The target is a DUF998 domain-containing protein from Actinomycetes.

Target sequence: MVNRERLGAVSIFVGVAACVPSIWQTMTHVVDETYQLPQARHGAGHVQYHMAREASITLGCLGVIGVATTARGTRTRSLWRAMACAVAGFVTAMWSGGPTTGTWAPNRAALAVHATSTLALTAGVVLLRPDQHDNAVSSRLPVRRPGSRLTGPEAAQRVLGGSRSSTGWC

Starting minibinder sequence: DDKAAIEAYKIMVEFSFNEWKPAVNPLDSKEGQEKLLENLDETIDKLKKLIEENSDDDEDDQRDIKVFKIAFELVRYLLAQAFKSQ

The predicted pose of the binder on its target:
């Protein structure tokens, strides 16, 4: 049975994987002599210095995303928010060239990567959101709903409706 | 609940499958770019209808679908801006 935790993790993996060639390409640019600019302020390697810093920060963001994604069962709202922030920063970086310099992507393949990873990472963040109230309550008191036919969806849909089937109070 | 979020995810997967199945990069031509924006619009409409179909659901269930729709709207906008700057 496919559930939102599994779908969310897959979606994060897809979004990250779509970016791997771009991240690898950036790492190669750091050592590529054709990216040295003799007229650059602070030395010919100054732009490559910023590329190295960008690559390092990217790895940190992926670390946060990976920790939060693999924390099934222990993903607090705070950890999820950290993941959401890391994703937001990562997505913003991918698109930032457009509003700043007019360069939305270096080529069409990169533009496809931007779109794909934006959608996949956003879907992953949404799907991995902890239900702060239900997660804590349901997992701590399993006896609270003995003989419950279904776990969450039926009860959640009926709470506001005052349904008798939601009489499984906690 | 999980049903609505899973259905929204299926809509996203259907969009992705339709866009990438026949070509490596459909963005190489103006025709491909226009078709992509049309497919994004169709997907946004499907998510909008899904929100309407779940109007009886509580706000939490609808929020997940709305975030998916907003993500597609954002990507549509950003791609349209990128296409104009060519």
């Amino acid at each position: 049975m496919v559930n939102r935790e599994r779908l969310g993790a897959v979606s994060i993996f897809v979004g990250v994987a779509a970016c791997v060639p771009s991240i690898w390409q950036t790492m190669t640019h750091v050592v590529d002599e054709t990216y040295q600019l003799p007229q650059a302020r602070h030395g010919a390697g100054h732009v490559q210095y910023h590329m190295a810093r960008e690559a390092s920060i990217t790895l940190g963001c992926l670390g946060v995303i990976g920790v939060a994604t693999t924390a099934r069962g222990t993903r607090t709202r705070s950890l999820w928010r950290a993941m959401a922030c890391a994703v937001a920063g990562f997505v913003t970086a991918m698109w930032s060239g457009g509003p700043t310099t007019g360069t939305w992507a270096p080529n069409r393949a990169a533009l496809a990567v931007h779109a794909t990873s934006t959608l996949a990472l956003t879907a992953g963040v949404v799907l991995l959101r902890p239900d702060q109230h239900d997660n804590a309550v349901s997992s701590r008191l399993p006896v609270r709903r003995p003989g419950s036919r279904l776990t969450g969806p039926e009860a959640a849909q009926r709470v506001l409706g005052g349904s008798r089937s939601s009489t499984g109070w906690c | 609940d999980d049903k609505a979020a899973i259905e929204a995810y299926k809509i996203m997967v259907e969009f992705s499958f339709n866009e990438w199945k026949p070509a490596v990069n459909p963005l190489d031509s103006k025709e491909g770019q226009e078709k992509l924006l049309e497919n994004l619009d169709e997907t946004i409409d499907k998510l909008k209808k899904l929100i309407e179909e779940n109007s009886d659901d509580d706000e939490d269930d609808q929020r997940d679908i709305k975030v998916f729709k907003i993500a597609f709207e954002l990507v549509r906008y950003l791609l349209a801006q990128a296409f104009k700057s060519q």

Every structure and binding outcome described here comes from prediction, and none has been measured.

The first candidate puts phenylalanine in place of Val75 and valine in place of Gln81, both in the binder's third helix, and it appears in the model to impair binding severely. In the parent sequence, Val75 fits against the target's Ala115, Thr118 and Leu119, while Gln81 lies against target Trp104. The candidate has no reliable docked position. A ring may be too large for the valine's space, though either mutation could be responsible. Neither is kept.

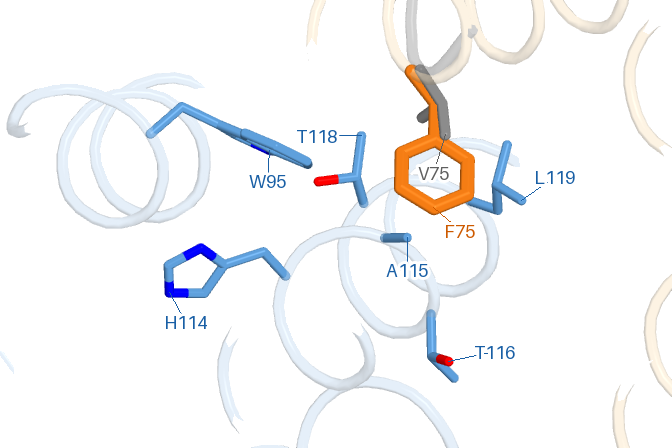
Phenylalanine in place of Val75, overlaid on the parent's pose near target Ala115, Thr118 and Leu119, with the old side chain gray, the new one orange and target residues blue. Dashes in these pictures mark polar contacts in a single prediction; some don't hold up in repeat predictions, and the text doesn't count them.

Introduced into the binder's first helix, histidine in place of Tyr9 and tyrosine in place of Trp20 are a predicted setback for binding. Tyr9 covers the target's Leu7, Ser11, Ala123 and Leu127, and Trp20 meets target Ala112. Both replacements are smaller and more polar, so they may cover these largely nonpolar surfaces less well, but the modeled complex is too uncertain to show it. The parent stays.

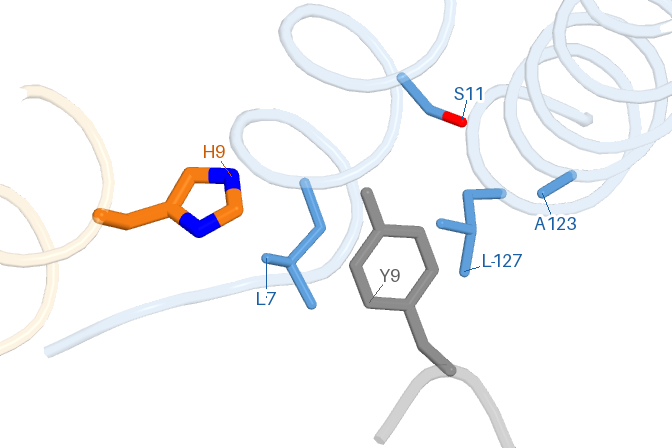
Histidine in place of Tyr9, overlaid on the parent's pose beside target Leu7, Ser11, Ala123 and Leu127.

Against the target, glutamate in place of Asp64 with methionine in place of Phe72 makes for a much worse predicted binder. On the binder's third helix, Asp64 forms salt bridges with target Arg4 and Arg129 and touches Val126, while Phe72 rests on target Leu119. The mutations preserve charge and hydrophobicity, yet no dependable pose emerges. Side-chain length or shape may matter at one or both sites, and the pair is dropped.

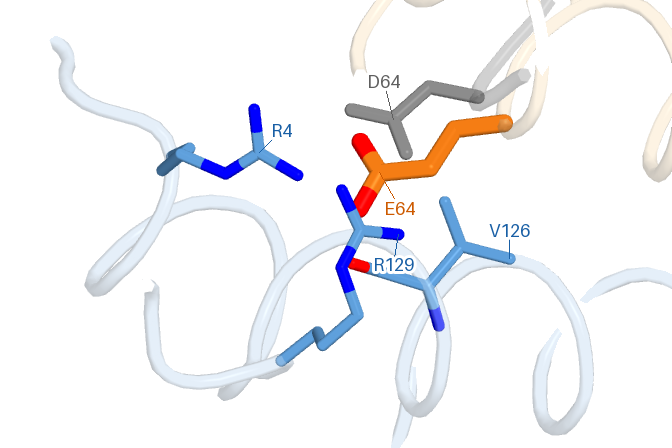
Glutamate in place of Asp64, overlaid on the parent's pose with target Arg4, Val126 and Arg129.

With leucine in place of Phe68, the binder's predicted hold on the target tightens. The phenylalanine reaches from the third helix to target Ala123, Val126 and Leu127, whereas leucine keeps only Ala123. Nearby, the binder's Asp61 gains a salt bridge to target Arg129, and the binder's Arg63 is no longer close to that like charge. The smaller side chain plausibly lets the helix settle into a better electrostatic arrangement. This candidate becomes the parent sequence.

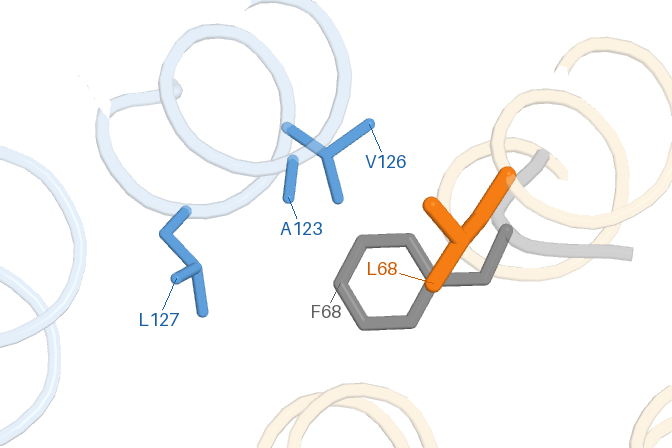
Leucine in place of Phe68, with target Ala123, Val126 and Leu127.

What is modeled next is glutamate in place of both Asn25 and Asp60, and it appears to enhance binding. Binder position 25, in a loop, has no persistent target contact with either residue. At position 60, in the third helix, both acids pair with target Arg77 and Arg129. The binder's Leu27 also loses touch with target Ala112. These contacts do not explain the gain, but both mutations carry forward.

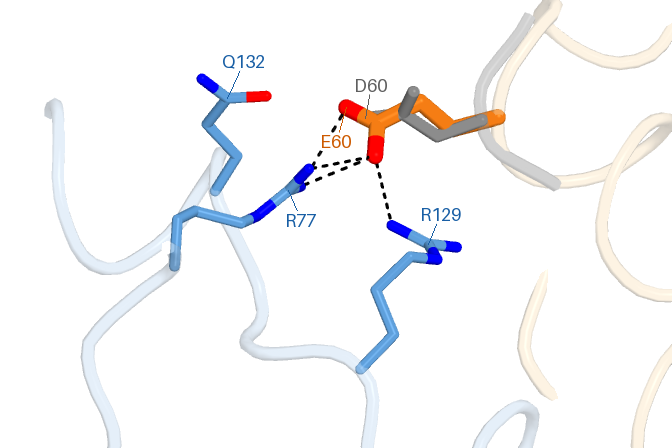
Glutamate in place of Asp60, with target Arg77, Arg129 and Gln132.

Tyrosine in place of Leu27 and leucine in place of Ala82, introduced together, are a major setback for predicted binding. The binder's loop residue Leu27 leans on target Arg108, and Ala82, late in the third helix, sits against target Trp104 and Leu111. Both mutations add bulk where the surfaces already meet, so crowding may be why the model cannot place this binder with confidence. The parent is retained.

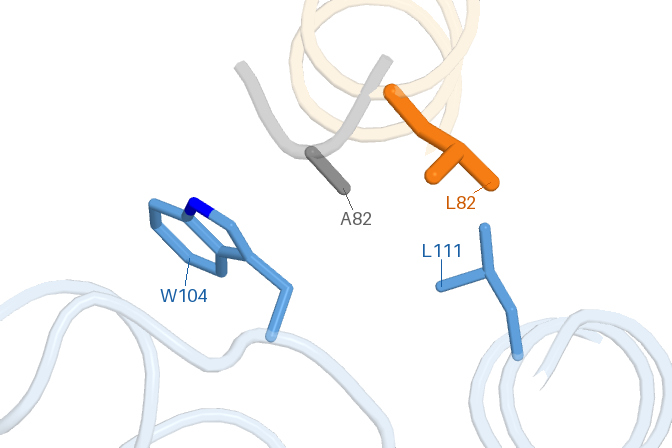
Leucine in place of Ala82, with target Trp104 and Leu111.

Aspartate in place of Tyr9 with alanine in place of Phe83 makes for a far worse binder in the prediction. The parent's Tyr9 lies on the patch around target Leu7 and Leu127, and its Phe83, in the third helix, covers target Leu111. No trustworthy complex results. A charge among leucines and the removal of a ring could each weaken hydrophobic packing, and both mutations are discarded.

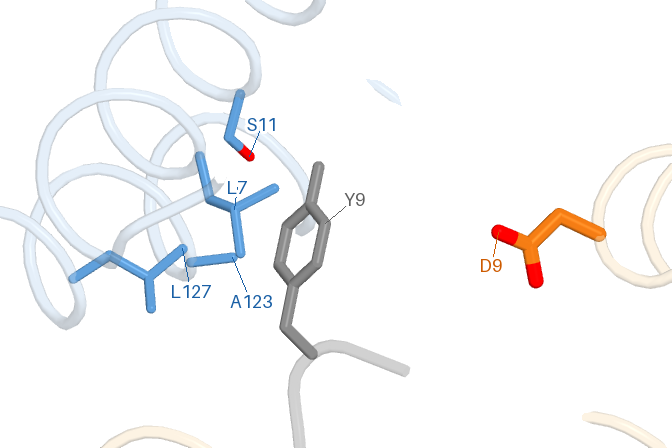
Aspartate in place of Tyr9, overlaid on the parent's pose near target Leu7, Ser11, Ala123 and Leu127.

With phenylalanine in place of Tyr9 and methionine in place of Leu78, the modeled hold on the target grows firmer. Phe9 keeps target Leu7 and Leu127 but gives up Ser11 and Ala123, while the binder's Met12 gains target Ala120. In the third helix, Met78 meets target Trp95 and Trp104 as leucine did. A ring without a hydroxyl may suit the leucines, and flexible methionine may suit the tryptophans, but their contributions cannot be separated. Both enter the parent sequence.

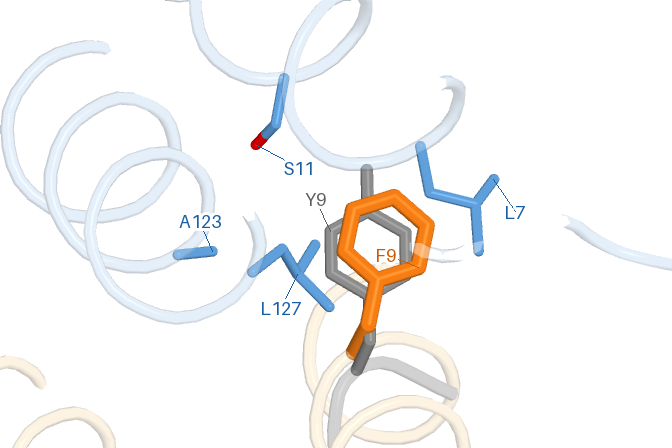
Phenylalanine in place of Tyr9, with target Leu7, Ser11, Ala123 and Leu127.

The next candidate models valine in place of Phe9 and tyrosine in place of Asp61, and it appears to impair binding greatly. Valine still touches target Leu7 but no longer reaches Leu127, and the binder's Ile6 loses Leu7. Tyr61, in the third helix, gives up the salt bridge to target Arg129 and finds no lasting contact instead. Both packing and charge pairing suffer, and the parent stands.

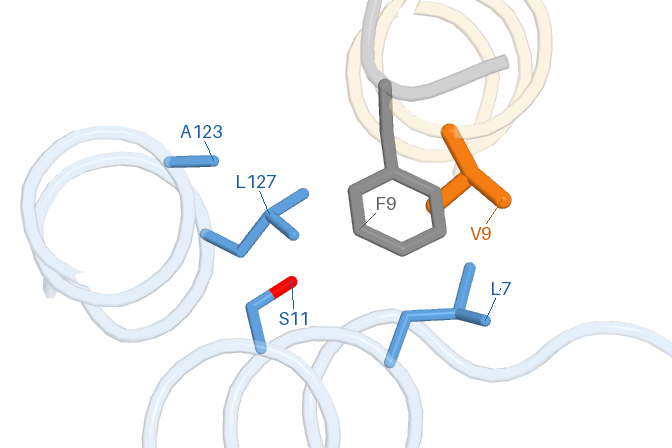
Valine in place of Phe9, with target Leu7, Ser11, Ala123 and Leu127.

In this binder, isoleucine in place of Phe9 and methionine in place of Glu60 are a large predicted setback. Isoleucine retains target Leu127 but loses Leu7, suggesting that a branched aliphatic side chain cannot span the patch as the ring does. Uncharged Met60 forfeits the salt bridges to target Arg77 and Arg129, only grazing the latter. The binder shifts, its Asp2 losing the salt bridge to target Arg4 and its Ile6 leaving target Leu7. Neither mutation is kept.

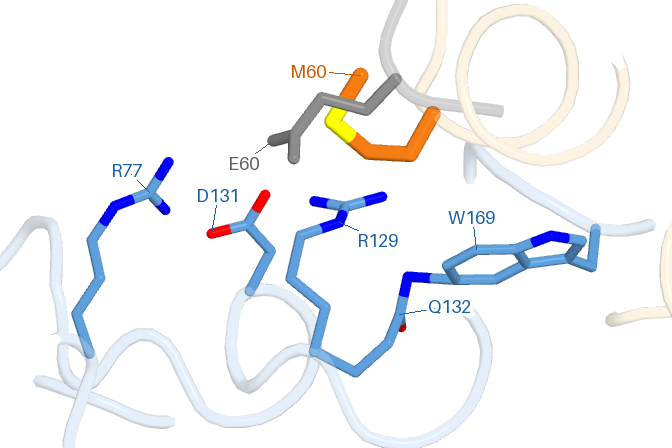
Methionine in place of Glu60, with target residues including Arg77, Arg129 and Gln132.

Against the target, tyrosine in place of Phe15 with glycine in place of Glu60 is computed to make a much poorer binder. Tyr15, in the first helix, still rests on target Leu119, although the binder's Trp20 loses target Ala112. Glycine removes the salt bridges to target Arg77 and Arg129 and may also destabilize the helix. As with methionine, losing the acid is a likely cause, though not an isolated one. The parent remains.

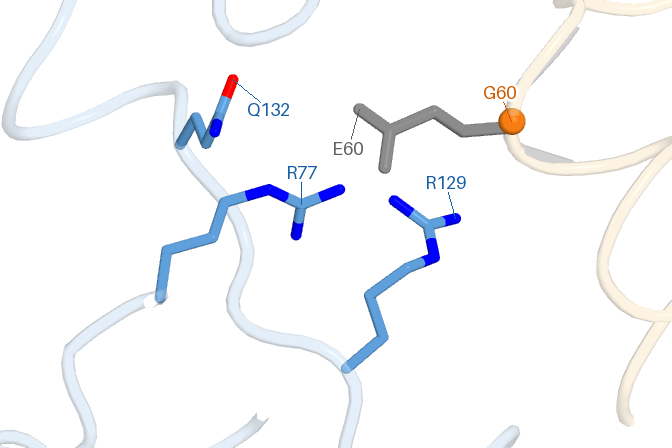
Glycine in place of Glu60, with target Arg77, Arg129 and Gln132.

With aspartate in place of Glu60 and tryptophan in place of Val75, the predicted hold loosens sharply. No convincing pose remains. Aspartate at binder position 60 paired with target Arg77 and Arg129 in an earlier parent, so suspicion falls mainly on tryptophan. Like phenylalanine before it, it probably overfills the space against target Ala115, Thr118 and Leu119. The candidate is set aside.

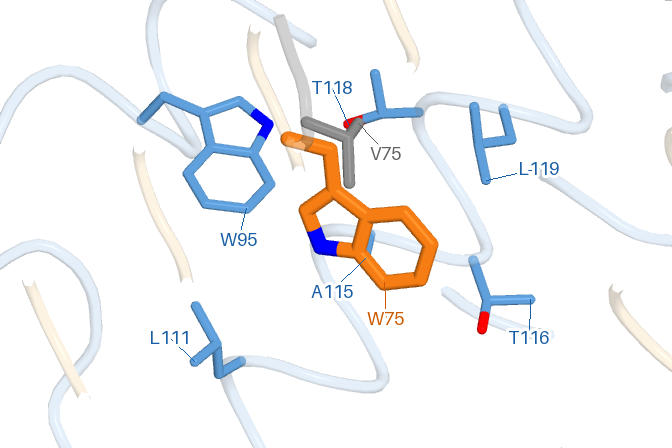
Tryptophan in place of Val75, with target residues including Ala115, Thr118 and Leu119.

Modeled here are tryptophan in place of Asp28 and isoleucine in place of Gln81, which appear to impair binding severely. The parent's loop residue Asp28 pairs with target Arg108, and its Gln81 contacts target Trp104. The candidate's placement is uncertain. Tryptophan removes a charge and adds bulk, while isoleucine, like the earlier valine, puts a beta-branched residue into the helix. Either could be at fault, and neither carries forward.

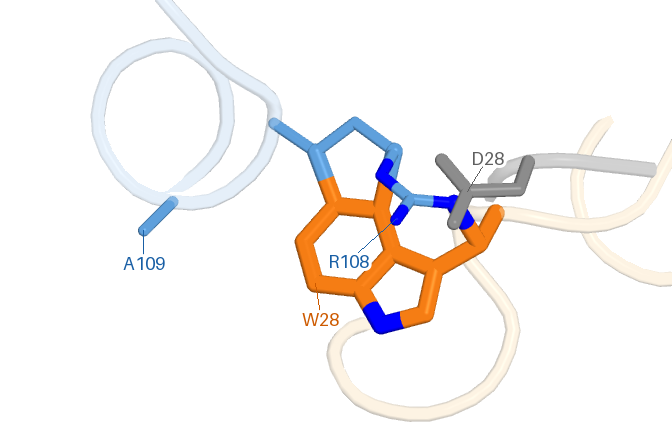
Tryptophan in place of Asp28, with target Arg108 and Ala109.

Introduced together, leucine in place of Ser16 and alanine in place of Ser55 are a predicted improvement for binding. Ser16, in the binder's first helix, has no steady partner, whereas leucine reaches target Thr116. The binder's Glu19 now touches target Ala112 and hydrogen-bonds to Thr116, and its Phe9 picks up target Ser11, although its Asp28 loses the salt bridge to target Arg108. Loop position 55 makes no regular contact before or after. Leucine filling a gap is the likelier explanation, though it is not tested alone. Both mutations join the parent sequence.

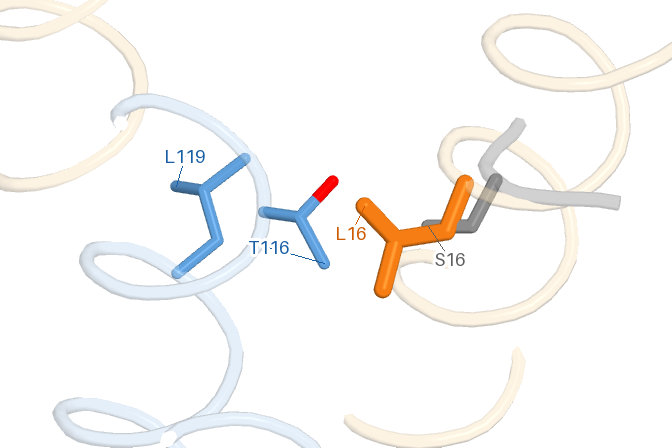
Leucine in place of Ser16, with target Thr116 and Leu119.

Tryptophan in place of Glu59 with valine in place of Asp64 makes for a far weaker predicted binder. Both lie in the third helix, where Glu59 has no consistent target contact but Asp64 links target Arg4 and Arg129. Valine cannot form those salt bridges, which may explain why no reliable complex is found, although tryptophan could contribute. The parent is unchanged.

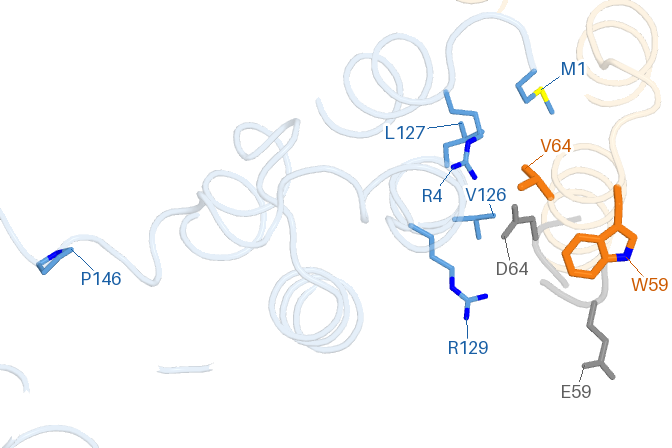
Valine in place of Asp64 and tryptophan in place of Glu59, with target residues including Arg4, Val126 and Arg129.

The best design carries Phe9, Leu16, Glu25, Ala55, Glu60, Leu68 and Met78. It is predicted to bind far better than the starting sequence, with a confidently modeled interface.

Final sequence: DDKAAIEAFKIMVEFLFNEWKPAVEPLDSKEGQEKLLENLDETIDKLKKLIEENADDDEEDQRDIKVLKIAFELVRYMLAQAFKSQ

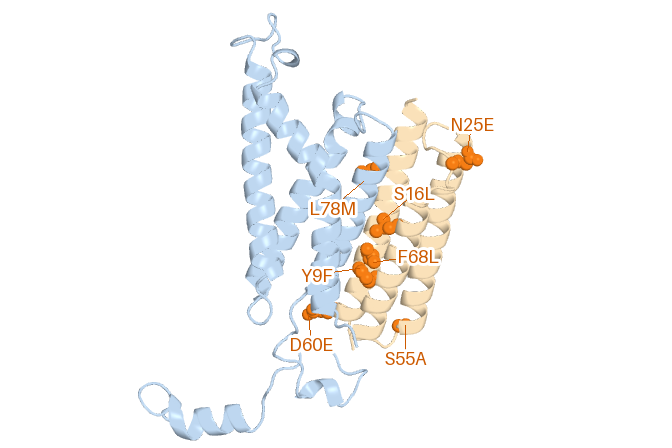
The final complex, with the target pale blue, the binder pale orange and side chains that differ from the start as orange spheres.

The predictions favor a binder that lays nonpolar side chains from its first and third helices along the target's Leu111 to Leu127. On the first helix, that means phenylalanine at position 9 spanning target Leu7 and Leu127, Met12 and Phe15 on target Leu119, and Leu16, Glu19 and Trp20 around target Thr116, the latter two hydrogen-bonding to it. On the third, it means leucine rather than phenylalanine at 68, Phe72 and compact Val75 against target Leu119, and Met78, Leu79, Gln81, Ala82 and Phe83 over target Trp95, Trp104 and Leu111. The target's Arg4, Arg77 and Arg129 call for acids, supplied by the binder's Asp2, Glu60, Asp61 and Asp64.

The models argue against removing the acids at binder positions 60, 61 and 64, adding bulk at 75 or 82, using smaller or charged residues at 9, and placing beta-branched residues at 81. Each of these cautions rests on paired mutations, so the position-by-position reading remains an inference.